This site on bacterial Mobile mystery protein A presents a binder with mixed chemistry: a small hydrophobic patch lies among glutamines and threonines, flanked by lysines and arginines. Covering it means compensating polar groups for the water they lose.

The target sequence is: MTAIFSHTGRKRLDSKLAEFRPVSRFASPPKGWIRAIRDALGMSGTQLGRRLGMTPQGVQALEQSERHGTIKLETLRRTAEAMDCVLVYALVPRTSLEQMIEERARALALDTLGRVSHSMALEDQEVDRGLEERIEAFVAAGIRERDLWDKP

The starting 73-residue minibinder is: MTEDERDEMMDILYALVKAAGSFEEAVRATRKVASYEMVLDYFQAFVDLYRMEGDKEKLAAYQEMKAILEASH

All structures and binding effects here come from computation, not from measurement at the bench. The binder docks through helices 1 and 3. Mutations are always on the binder, and each variant is compared with its parent, the best design so far.

Predicted affinity for the D11Q/E53H variant goes down. Q11 gives up aspartate's salt bridge to target R67 and hydrogen bond to Q64. H53 still lies against target K72 and T75, but loses the side-chain hydrogen bonds to T75 and the K72 backbone. Either loss could be responsible.

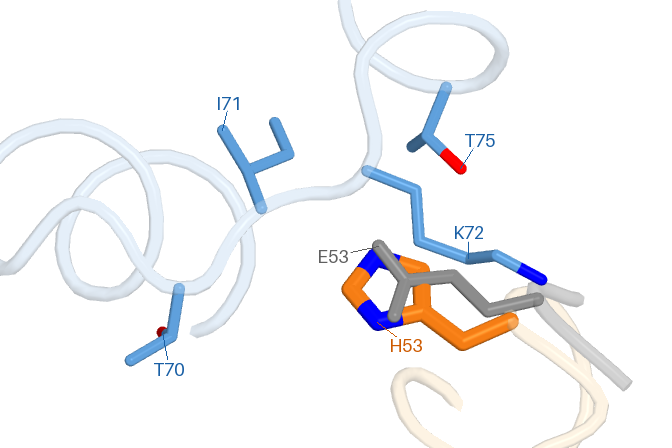
E53H, with the old side chain in gray, the new one in orange, and target I71, K72 and T75 in blue. Each close-up shows one of several predicted models, with close polar atoms joined by dashes; the text goes by what most predictions agree on, which may be fewer bonds.

Basically, E3D/A45K leaves predicted binding where it is. The shorter D3 loses the salt bridges to target R35 and R38, while K45 adds a hydrogen bond to target Q60. The effects may cancel, or both may be small.

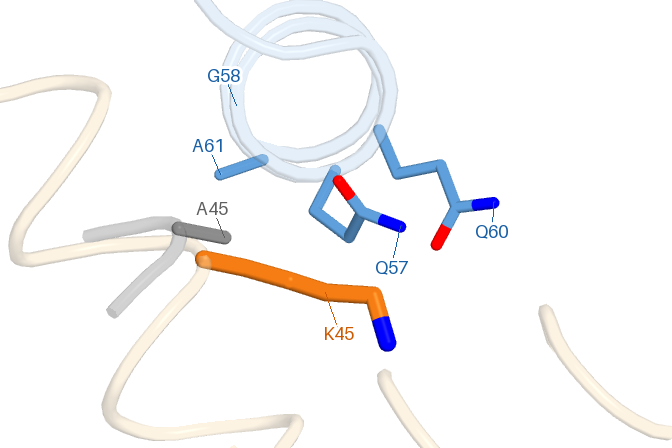
A45K beside target Q57, Q60 and A61.

With L49S/E53I, the binder is expected to bind much less strongly. Serine gives up leucine's contact with target A61 and L62. I53 reaches target L62 but cannot make glutamate's side-chain hydrogen bonds. Both hydrophobic cover and polar pairing probably suffer.

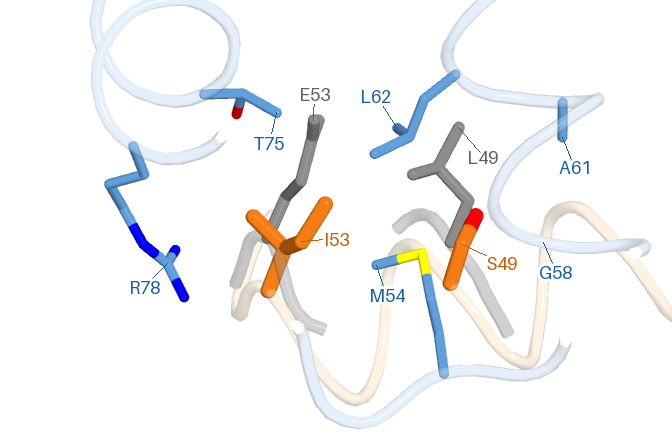
L49S/E53I near target A61, L62 and T75, with the old binder overlaid on the new pose.

The computed binding call for D7E is no change. The longer acid keeps its salt bridge to target K31 and trades R35 for R67, suggesting that this basic edge offers alternative partners.

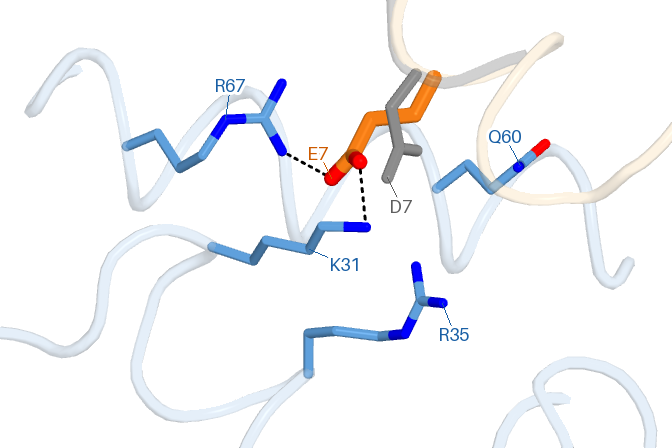
D7E among target K31, R35, Q60 and R67.

R6D/D41S is evaluated for binding, and the prediction is neutral. The shorter side chains only graze target Q60 and Q57, respectively, so the original contacts there seem to contribute little.

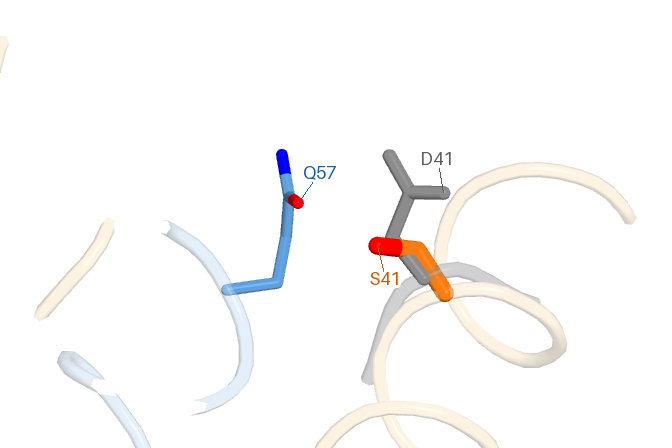
D41S opposite target Q57.

Predicted affinity for D48H/E53Y drops sharply. H48 loses the hydrogen bond to target T55. Y53 finds one to target S65 but surrenders those to K72 and T75, and binder M52 no longer nestles against target T75 and R78. The two rings may be unsettling this end of helix 3.

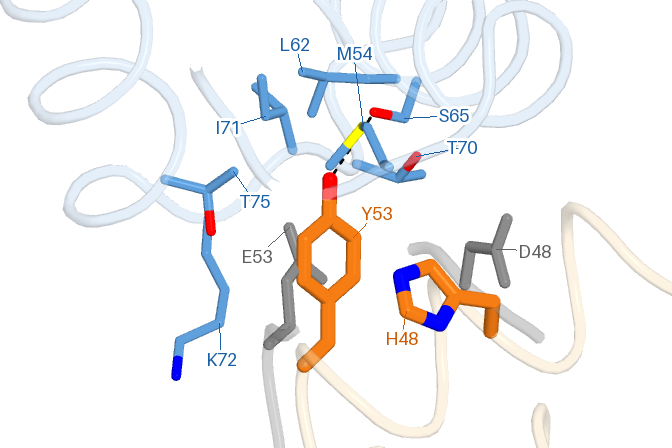
D48H/E53Y with target M54, S65, K72 and T75.

D4E pushes modelled binding neither up nor down. The salt bridge to target K31 fades to a glancing contact, perhaps harmlessly because binder D7 still pairs with that lysine.

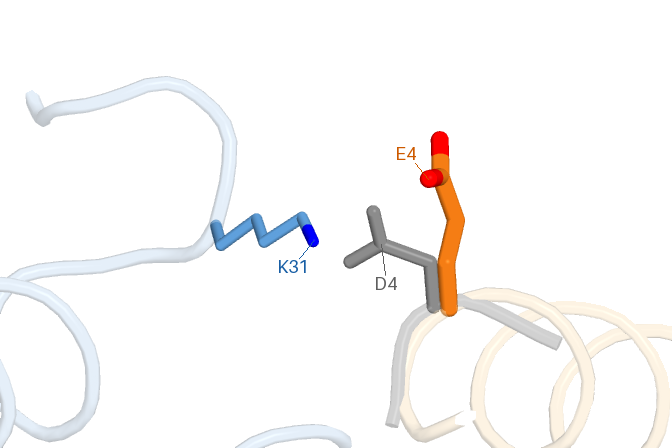
D4E next to target K31.

Given M52L, the binder is predicted to bind about as strongly. Leucine keeps the contacts with target M54 and R78, including the backbone hydrogen bond to R78, and loses T75. Another hydrophobic side chain of similar size apparently suffices.

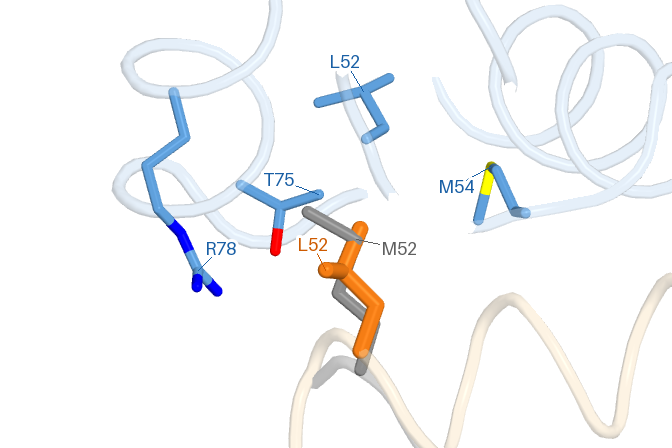
Binder M52L against target M54, T75 and R78.

The computed call for L49I/E53F is a loss of binding. I49 retains target A61 and L62 and adds M54 and G58, while F53 rests against target M54, L62, T75 and R78. The extra packing seemingly fails to repay the hydrogen bonds lost with glutamate, though isoleucine could carry its own cost.

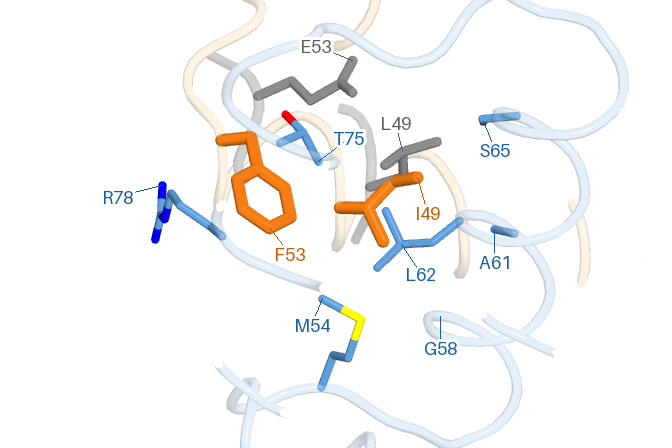
L49I/E53F facing target M54, A61, L62, T75 and R78.

For D11M/D48S, the predicted effect on binding is neutral. M11 loses the polar links to target Q64 and R67, and S48 the hydrogen bond to target T55. Binder R6 gains a hydrogen bond to target Q60, but the contacts do not fully explain the tolerance.

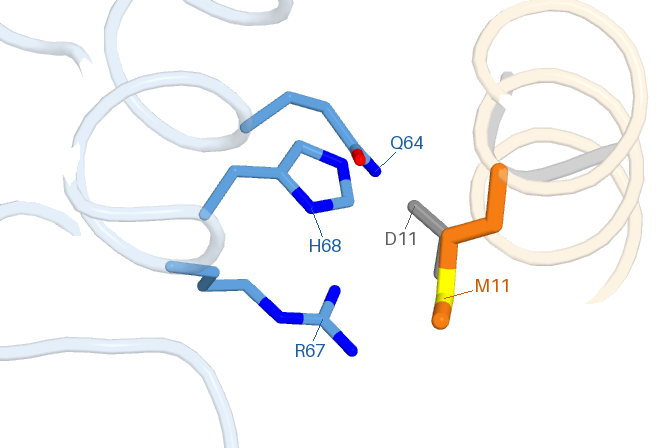
D11M near target Q64, R67 and H68.

Predicted affinity for D11N/E53L falls steeply. The complex cannot be modelled reliably, so there are no new contacts to interpret. Removing two acids that faced target R67 and K72 is a plausible but uncertain cause.

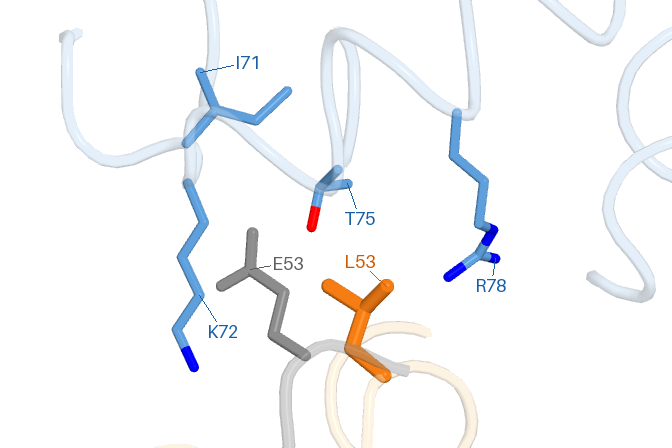
E53L with target I71, K72, T75 and R78.

A45V/E53Q basically moves predicted binding nowhere. V45 touches target Q57 as alanine did, and Q53 reproduces glutamate's hydrogen bonds to target K72 and T75. This suggests that shape and hydrogen bonding matter more than charge at binder position 53.

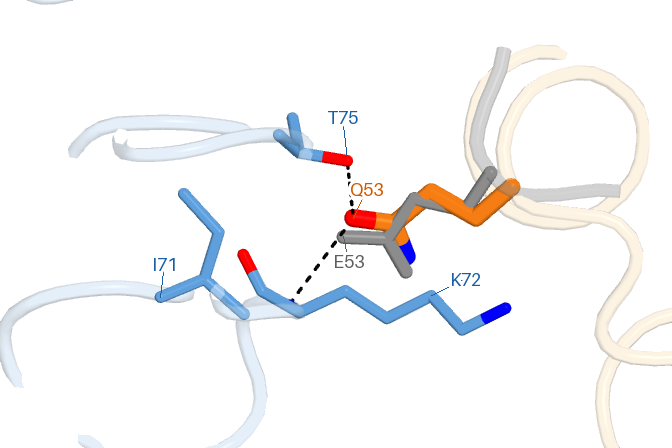
E53Q beside target I71, K72 and T75.

If the binder carries E3M/D11E, it is expected to bind more strongly. M3 leans on target R35, giving up the salt bridges to R35 and R38 but also removing a negative charge close to target D39. E11 keeps its links to target Q64 and R67, and its extra methylene lets it hydrogen-bond to H68. Either mutation could supply the gain, and the pair becomes the parent.

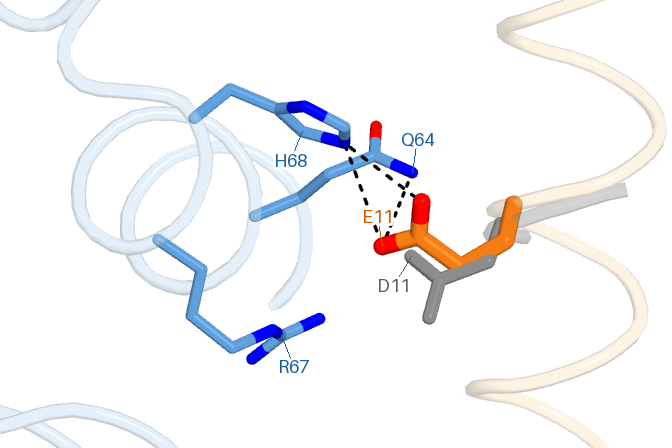
D11E facing target Q64, R67 and H68.

The modelled binding call for E11N/L49I is a loss. Shorter and uncharged, N11 holds on to target Q64 but loses R67 and H68. I49 covers target A61 and L62 as leucine did. The contacts point toward position 11, although a beta-branched residue may also suit helix 3 less well.

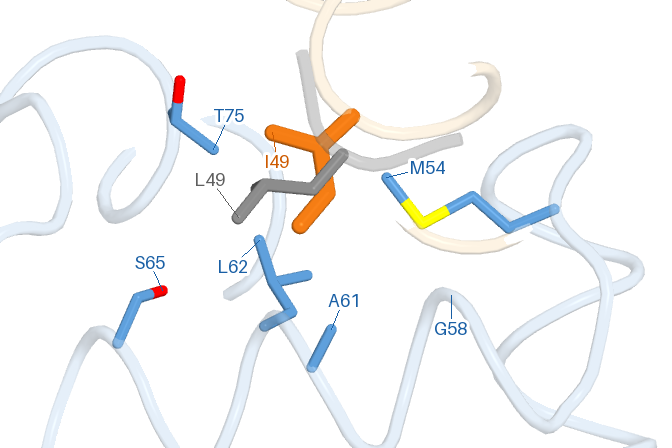
L49I over target M54, A61 and L62.

D41Y is evaluated on its own, and the binding prediction is favorable. Tyrosine stays against target Q57 and reaches far enough to hydrogen-bond to Q60, which also gains a bond from binder D7. A ring tipped with a hydroxyl plausibly suits these glutamines by offering both surface and a polar partner. Y41 joins M3 and E11 in the parent.

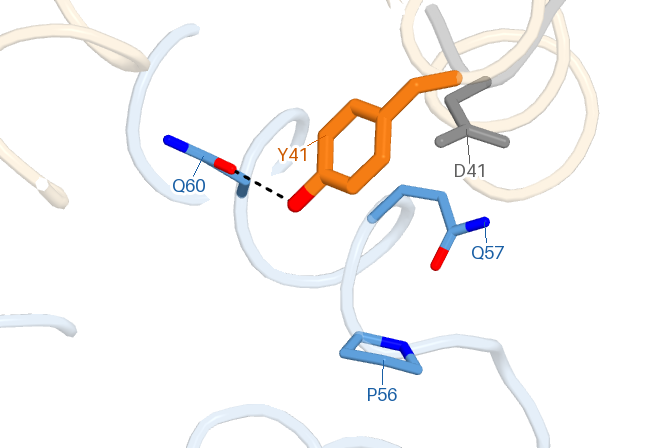
D41Y alongside target P56, Q57 and Q60.

Predicted affinity for A45K on this parent goes far down. Lysine adds hydrogen bonds to target Q60 and Q64, but binder M3 and D7 lose their interactions with target R35, and binder R6 loses target Q60. Since A45K was tolerated with E3D in the starting design, context seems to matter: lysine may now crowd the region where Y41 meets target Q60, disturbing helix 1.

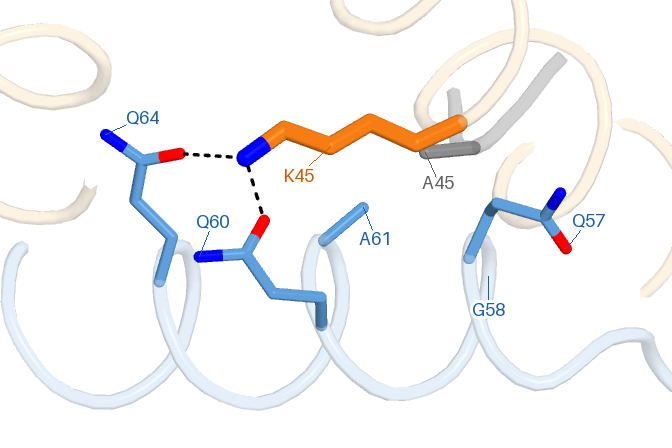
A45K among target Q57, Q60, A61 and Q64.

Y14S/A45G pushes predicted binding upward. S14 exchanges tyrosine's contact with target H68 for a hydrogen bond to Q64, while G45 only skims target Q57, G58 and A61. Smaller residues may let the helices settle more comfortably, but neither mutation is tested alone. Both are carried forward.

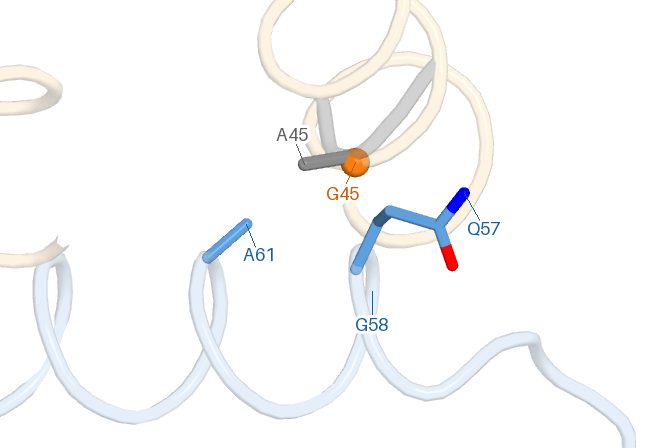
A45G opposite target Q57, G58 and A61.

The best design of the series is E3M/D11E/Y14S/D41Y/A45G, which has a confidently modelled interface and is predicted to bind far better than the start.

Its sequence is: MTMDERDEMMEILSALVKAAGSFEEAVRATRKVASYEMVLYYFQGFVDLYRMEGDKEKLAAYQEMKAILEASH

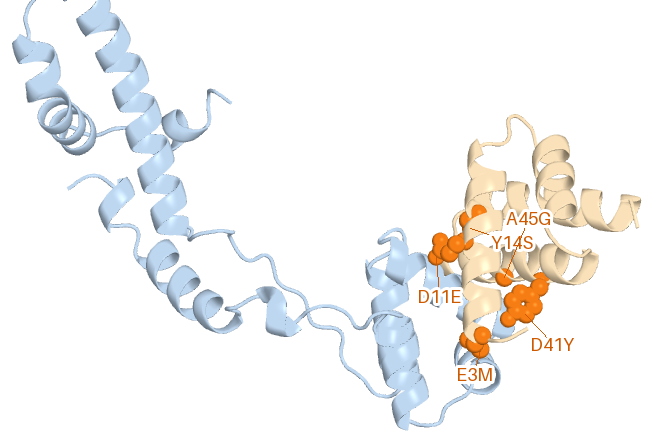
The whole final complex, with the target in pale blue, the binder in pale orange and side chains that differ from the start as orange spheres.

On binder helix 1, the predictions favor acids facing the target's basic residues: aspartate or glutamate at 7 near target K31, and glutamate at 11 to span target Q64, R67 and H68. Methionine at 3 is favored together with E11, as is serine at 14 together with G45. On helix 3, they favor tyrosine at 41 for target Q57 and Q60, a small residue at 45, leucine at 49 over target A61 and L62, and methionine or leucine at 52. Position 53 does best as glutamate or glutamine, hydrogen-bonded to target K72 and T75.

The predictions argue against lysine at 45 once M3, E11 and Y41 are in place. They also disfavor aliphatic or aromatic residues at 53, serine or isoleucine at 49, and asparagine at 11, although the evidence against those comes entirely from double mutations.